Designing a nanobody against Gar1

The target is the H/ACA RNA-protein complex protein Gar1, from the TACK group: MSPRLVFNWVIVAILRRIGKILSAVPSGHFLASAEHVPKLGTLLFSSSGKELGRVEDVLGPVSSPFLLVRPHSNSVLPGAQLFVKRGRASERRNKIG

The starting nanobody, numbered sequentially like the target, is: QVQLVESGGGLVQAGGSLTLSCVASGRTDSIYTMGWFRQAPGKEREFVAAINWSSGSTNYADSVKGRFTISRDDAKNTVYLQMNSLKPEETAVYYCAASDFLSPTTDPEFYDYWGQGTQVTVSS

In silico complex, binder last:
């Protein structure tokens, strides 16, 4: 029976893919498909961690949902993958002191 | 700040039934999805079922479709997992999980809150 070890836990923001950009729409928003549907207001990022926008609305049937994305960047292209940041505890070696 | 407490685990014979419960407390108004995962000894934690509070939309692992039913009781902030026709390979610790995501996702990394688990043992 091992005693509980004390570790320095670090929460690291991990990018998780949730969908992709389909097109721009006339209102200036982007339409995206979503494999995982975040709540309204969730920030969306590129694979490199660049903030692209946020979820403004969820549209379409439950089996094939779409996101209406309010953009924070003008450099988003159709097919670009969309990510959310999620916290993940990671174990690090203990330091003395 | 959400706490999840599972109950209803135990020993059951193969082919039998068992109902698990998970009570959510704390700031539950930020939770949109609750689900169940399980972990057998020596294996990775795997998805079982999830439900969206608002839509009632559900998702089930293929291995449990037709035998397990997830449901909710909004007044009690409780989700249930009805497990029928249980098989010995379904022996595992069952964990309740919750997410602020709207879809009942199968990926445990999208769930922010976890219970302590309840043991289910299916004897042959």
């Amino acid at each position: 029976m091992s005693p509980r070890l004390v570790f320095n836990w670090v929460i690291v923001a991990i990018l998780r893919r949730i969908g992709k950009i389909l097109s721009a729409v006339p209102s200036g928003h982007f339409l995206a498909s979503a494999e995982h549907v975040p709540k309204l207001g969730t920030l969306l990022f590129s694979s490199s961690g660049k903030e692209l926008g946020r979820v403004e609305d969820v549209l379409g049937p439950v089996s094939s949902p779409f996101l209406l994305v309010r953009p924070h960047s003008n450099s988003v292209l159709p097919g670009a993958q969309l990510f959310v940041k999620r916290g993940r505890a990671s174990e690090r070696r203990n330091k003395i002191g | 700040q959400v706490q999840l407490v599972e109950s209803g685990g135990g020993l059951v014979q193969a082919g039998g039934s068992l109902t698990l419960s998970c009570v959510a407390s704390g700031r539950t108004d930020s939770i949109y999805t609750m689900g169940w995962f399980r972990q057998a000894p020596g294996k990775e934690r795997e998805f079982v079922a999830a439900i969206n509070w608002s839509s009632g939309s559900t998702n089930y692992a293929d291995s449990v479709k037709g035998r397990f039913t997830i449901s909710r009781d909004d007044a009690k902030n409780t989700v249930y997992l009805q497990m029928n026709s249980l098989k010995p390979e379904e022996t595992a610790v069952y964990y309740c999980a919750a997410s602020d995501f709207l879809s009942p996702t199968t990926d445990p990394e999208f769930y922010d809150y976890w219970g302590q688990g309840t043991q289910v043992t299916v004897s042959s």

All structures and binding effects here, however believable, are computed predictions rather than measurements.

Would you expect F to Y at position 101, T to S at position 105 and F to D at position 110 to loosen the nanobody's hold? Yes, it is predicted to loosen greatly, with no reliable pose. In the starting CDR3 loop, F101 nestles among target I18, H36, V37, P38, V84 and R86, T105 hydrogen-bonds to target H36, and F110 rests on target R16, I18 and H36. Added polarity may suit these partly greasy surfaces poorly.

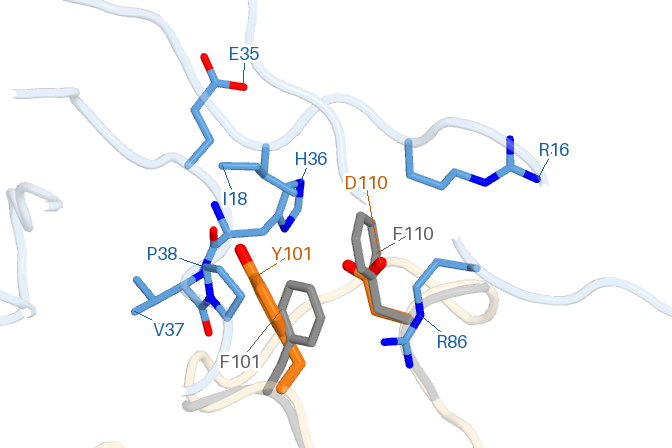
F to Y at position 101 and F to D at position 110, overlaid on the earlier pose near target I18 and H36, with old side chains gray, new ones orange and target residues blue. The close-ups each come from a single predicted structure, whose polar contacts are dashed; the text follows the consensus of the predictions, so the two can differ.

Would L to I at position 102, S to V at position 103 and D to Y at position 112 hurt the grip? Yes, predicted binding weakens sharply, and placement becomes uncertain. Binder L102 and S103 both form backbone hydrogen bonds with target V37, which branching near the backbone could disturb. Tyrosine also cannot keep binder D112's salt bridge to target R86.

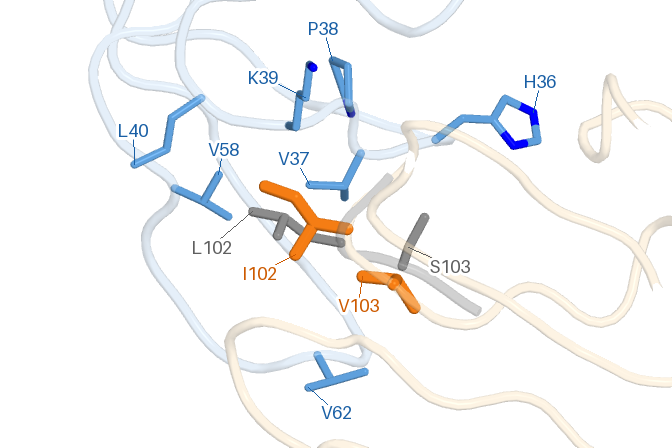
L to I at position 102 and S to V at position 103, near target V37 and K39.

Are T to Q at position 105 and F to Y at position 110 a gain or a loss? Seemingly a large loss, with no dependable pose predicted. Both original side chains meet target H36, so a longer glutamine and an extra hydroxyl may crowd that spot.

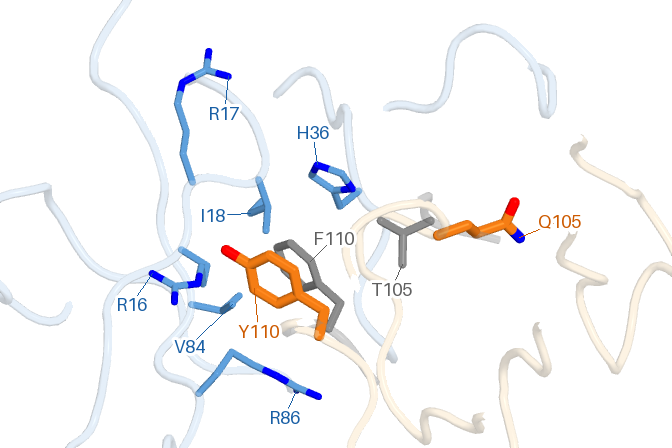
T to Q at position 105 and F to Y at position 110, overlaid on the earlier pose near target R16 and H36.

Do S to L at position 99, F to Y at position 101 and S to M at position 103 favour binding or disfavour it? They strongly disfavour it in the prediction, leaving the pose unresolved. Binder S99 only grazes target R86, but F101 and S103 sit closely against target V37, where there may be little room for larger groups.

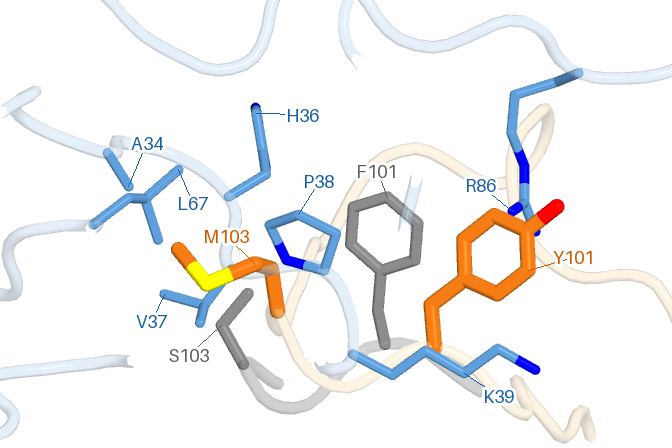
F to Y at position 101 and S to M at position 103, overlaid on the earlier pose near target V37 and P38.

Any binding penalty from Y to L at position 32 and F to G at position 101? Yes, a heavy predicted penalty, with no convincing pose. Binder Y32, in CDR1, leans on target K39. Leucine changes that fit, while glycine removes the F101 ring altogether, presumably leaving its hydrophobic patch unfilled.

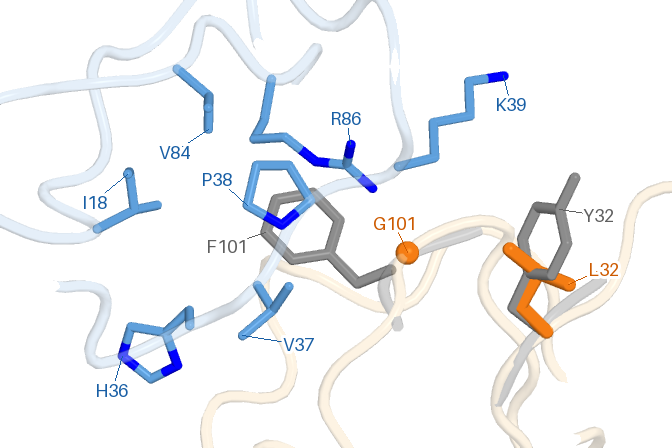
Y to L at position 32 and F to G at position 101, overlaid on the earlier pose near target K39 and I18.

Should S to I at position 57 and F to L at position 110 loosen the hold? No, the modelled hold tightens, and this variant becomes the running best. In CDR2, I57 packs against target V62, which serine only brushed, pairing two greasy side chains. Binder L110 gives up target I18 but packs on R86 as well as R16 and H36, and binder T105 now rests on target H36 too. Either replacement could be responsible.

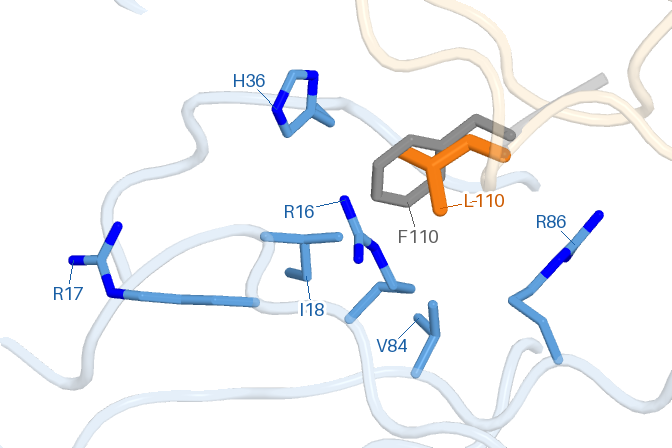
F to L at position 110, near target R16, H36 and R86.

Would L to V at position 102 and L to F at position 110 hurt the grip? Yes, predicted binding weakens. The shorter V102 keeps target V37 but no longer reaches P38 or K39. F110 regains target I18 and loses its packing on R86. Elsewhere, binder T105 stops packing on target H36, and binder E109 takes over from D107 in pairing with target R16. Reduced packing plausibly explains the decline.

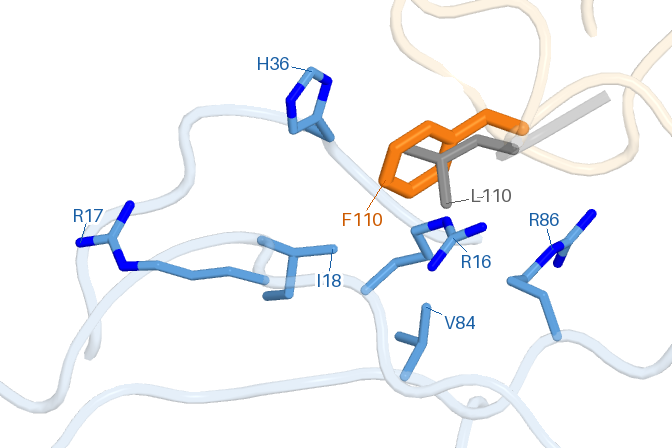
L to F at position 110, near target R16, I18 and H36.

Are F to M at position 101 and L to I at position 110 a gain or a loss? A large predicted loss, with no trustworthy pose. Both replacements stay hydrophobic, but methionine lacks the flat ring that lies against target I18 and P38, and isoleucine branches differently beside target R16. Shape seems to matter as well as greasiness.

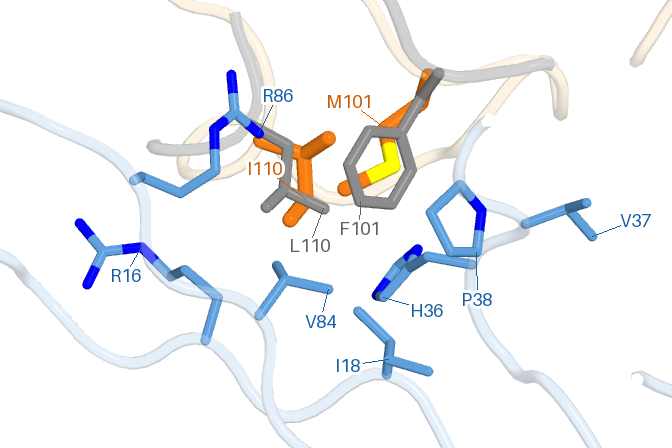
F to M at position 101 and L to I at position 110, near target I18, P38 and R16.

Do S to T at position 99 and L to Y at position 102 favour binding or disfavour it? They are predicted to favour it, and both join the running best. Binder Y102 keeps leucine's contacts with target V37, P38 and K39, reaches on to L40 and V58, and hydrogen-bonds to the L40 backbone. Its ring and hydroxyl offer the likelier explanation, since binder T99 only skims target R86, though neither replacement is tested alone.

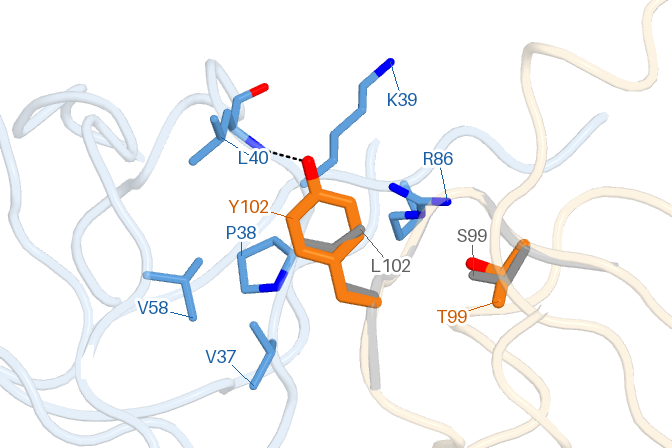
S to T at position 99 and L to Y at position 102, near target R86, L40 and V58.

Any penalty from S to R at position 54, S to G at position 55 and E to D at position 109? None is predicted, and no bonus either, so the running best stays. The two CDR2 positions make no lasting target contact before or after. Binder D109 keeps glutamate's salt bridge to target R88 and adds one to R16, without evident benefit here.

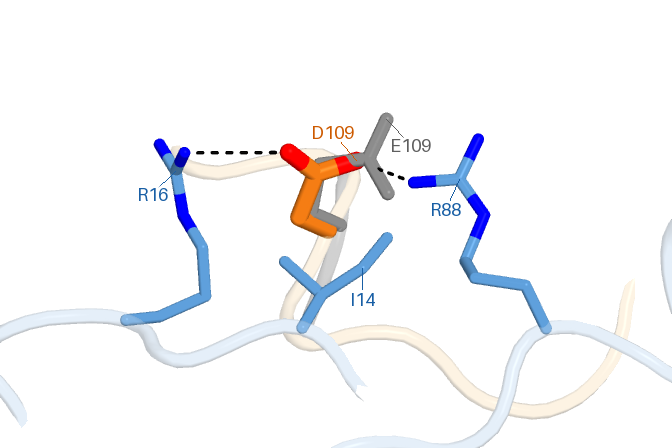
E to D at position 109, near target R16 and R88.

Would you expect Y to F at position 32 and F to Y at position 101 to loosen the hold? Yes, drastically in the prediction, which finds no reliable pose. One ring loses its hydroxyl beside target K39, and the other gains one near target I18 and V84. Binder Y101 recurs in poorly faring variants, which suggests that this patch tolerates the hydroxyl badly.

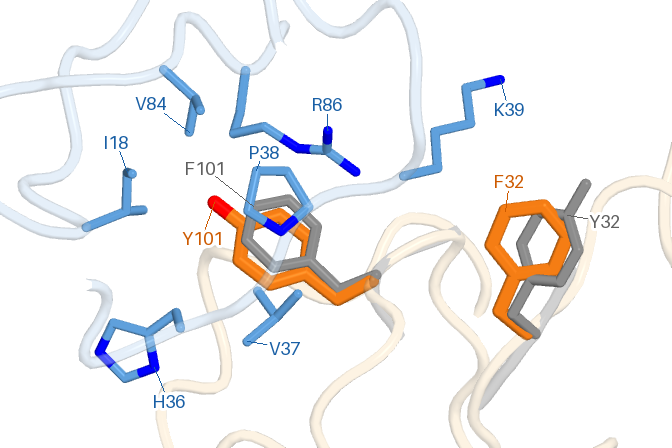
Y to F at position 32 and F to Y at position 101, overlaid on the earlier pose near target K39, I18 and V84.

Would S to T at position 103 and D to E at position 107 hurt the grip? Yes, binding is expected to weaken. Binder T103 still touches and hydrogen-bonds to target V37, but the backbone-to-backbone bond is gone. Binder E107 loses aspartate's salt bridge to target R16 and merely brushes H36. One extra carbon apiece may be enough to upset the geometry.

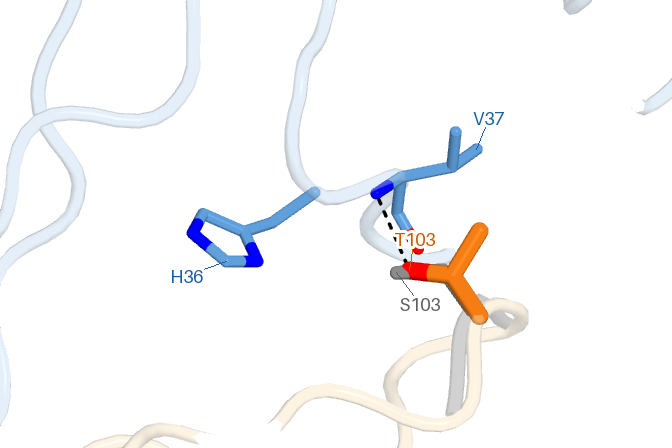
S to T at position 103, near target H36 and V37.

Are W to L at position 53, S to R at position 54 and E to D at position 109 a gain or a loss? A predicted gain, and all three enter the running best. Binder D109 again bridges target R16 as well as R88, while positions 53 and 54 have no steady target contact. The earlier variant with binder R54 and D109 only broke even, so the contacts do not explain this improvement.

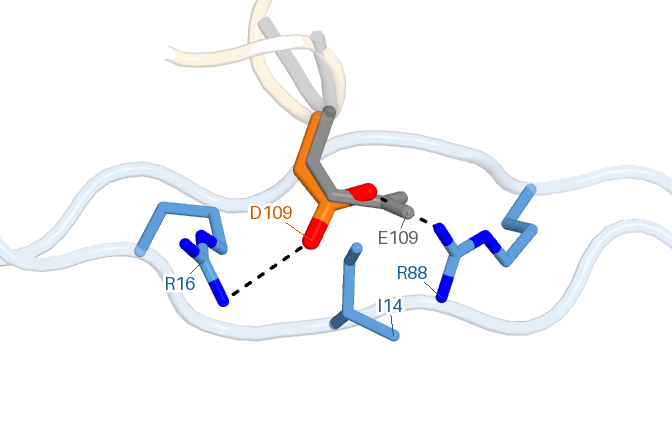
E to D at position 109, beside target I14, R16 and R88.

Do Y to Q at position 102, D to S at position 107 and L to W at position 110 favour binding or disfavour it? The prediction strongly disfavours them. Binder Q102 hydrogen-bonds to the backbone of target P38 but loses L40 and V58, and binder S107 drops the salt bridge to target R16. The bulky W110 trades target R86 for I18 and a hydrogen bond to H36. Binder S103 also loses its backbone pairing, and T105 its packing. The new hydrogen bonds apparently cannot compensate.

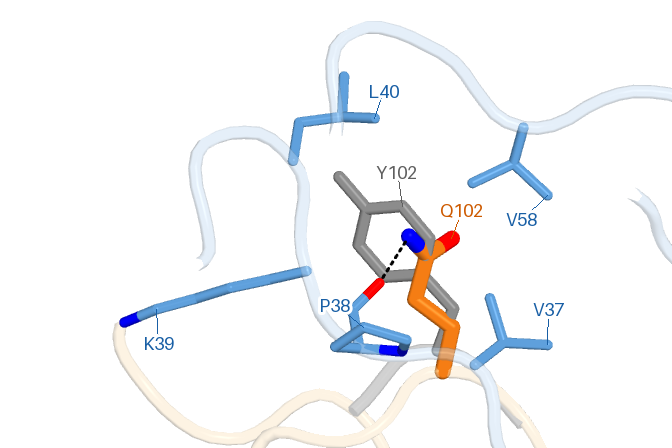
Y to Q at position 102, near target P38, L40 and V58.

Any penalty from S to G at position 55 and T to S at position 105? Yes, a predicted penalty. Binder S105 keeps the hydrogen bond to target H36 but no longer packs against it, probably for want of threonine's methyl group. Position 55 makes no steady contact, though glycine could make CDR2 more flexible.

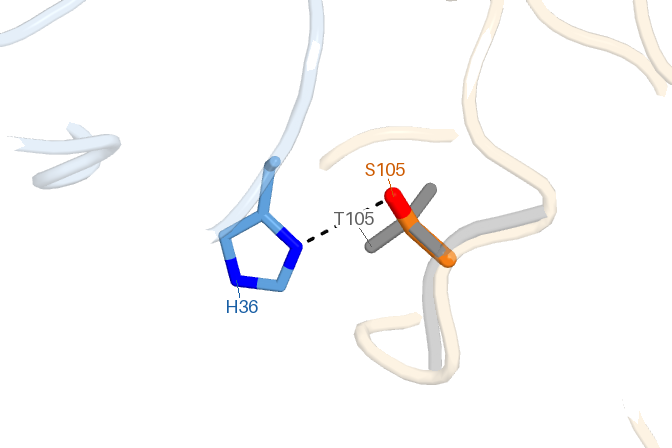
T to S at position 105, beside target H36.

Should Y to D at position 102 and S to D at position 103 loosen the hold? Yes, the computed hold is far looser. Binder D102 retains only target V37, abandoning the surface from P38 to L40, along with V58. Binder D103 gains contact with target H36 but loses its backbone pairing with V37, and binder T105 stops packing on that histidine. Short, charged side chains seem ill suited to this largely nonpolar stretch.

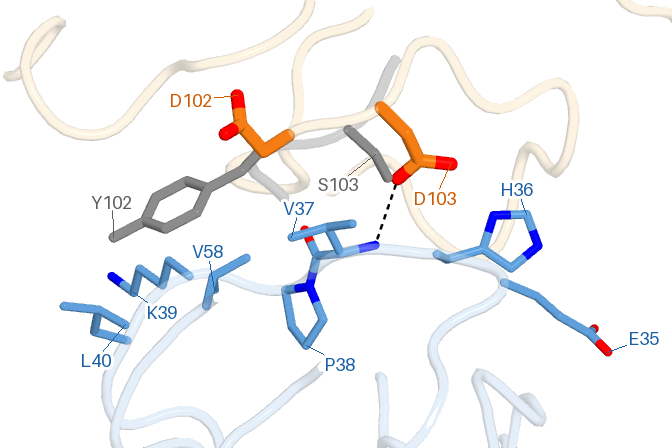
Y to D at position 102 and S to D at position 103, near target H36, V37 and L40.

Would D to N at position 100, D to K at position 107 and L to G at position 110 hurt the grip? Yes, severely in the prediction, with no credible pose. Binder D100 forms salt bridges with target K39 and R86, and D107 with target R16. Neutralising one charge and reversing the other probably costs that attraction, while glycine removes leucine's packing.

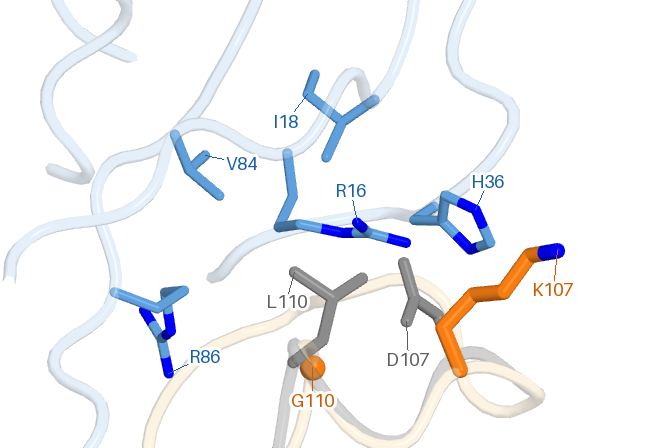
D to K at position 107 and L to G at position 110, overlaid on the earlier pose near target R16 and R86.

Are D to N at position 100, F to L at position 101 and Y to H at position 102 a gain or a loss? A large predicted loss, with placement again uncertain. Binder N100 lacks the charge that pairs with target K39 and R86, and the smaller L101 and H102 probably cover less of the surface around target I18 and V58.

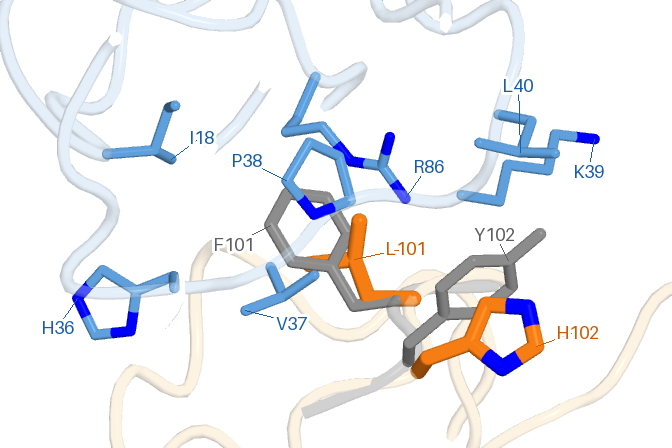
F to L at position 101 and Y to H at position 102, overlaid on the earlier pose near target I18 and L40.

The best design overall carries L53, R54, I57, T99, Y102, D109 and L110. It is predicted to bind far better than the start, with a confidently modelled interface.

Its sequence is: QVQLVESGGGLVQAGGSLTLSCVASGRTDSIYTMGWFRQAPGKEREFVAAINLRSGITNYADSVKGRFTISRDDAKNTVYLQMNSLKPEETAVYYCAATDFYSPTTDPDLYDYWGQGTQVTVSS

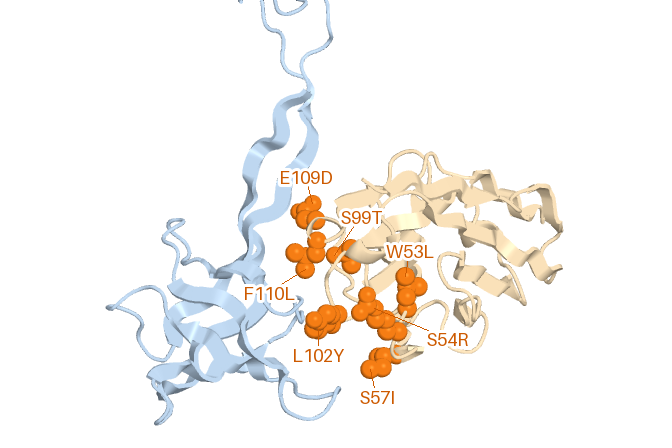
The final complex, with the target pale blue, the binder pale orange and side chains that differ from the start as orange spheres.

The predictions favour a binder whose CDR3 lies along target H36 to L40. They prefer phenylalanine at binder position 101 against target I18 and V84, tyrosine at 102 reaching target L40 and V58, and a small serine at 103 that preserves backbone pairing with target V37. Threonine at 105 and leucine at 110 suit the surface around target H36. Aspartates at 100, 107, 109 and 112 complement target K39, R16, R86 and R88, while binder Y32 and I57 add packing on target K39 and V62.

The predictions argue against replacing binder F101, shortening the side chain at 102, enlarging 103, or removing the loop's negative charges. Since every variant combines replacements, these preferences are inferred from patterns rather than isolated effects.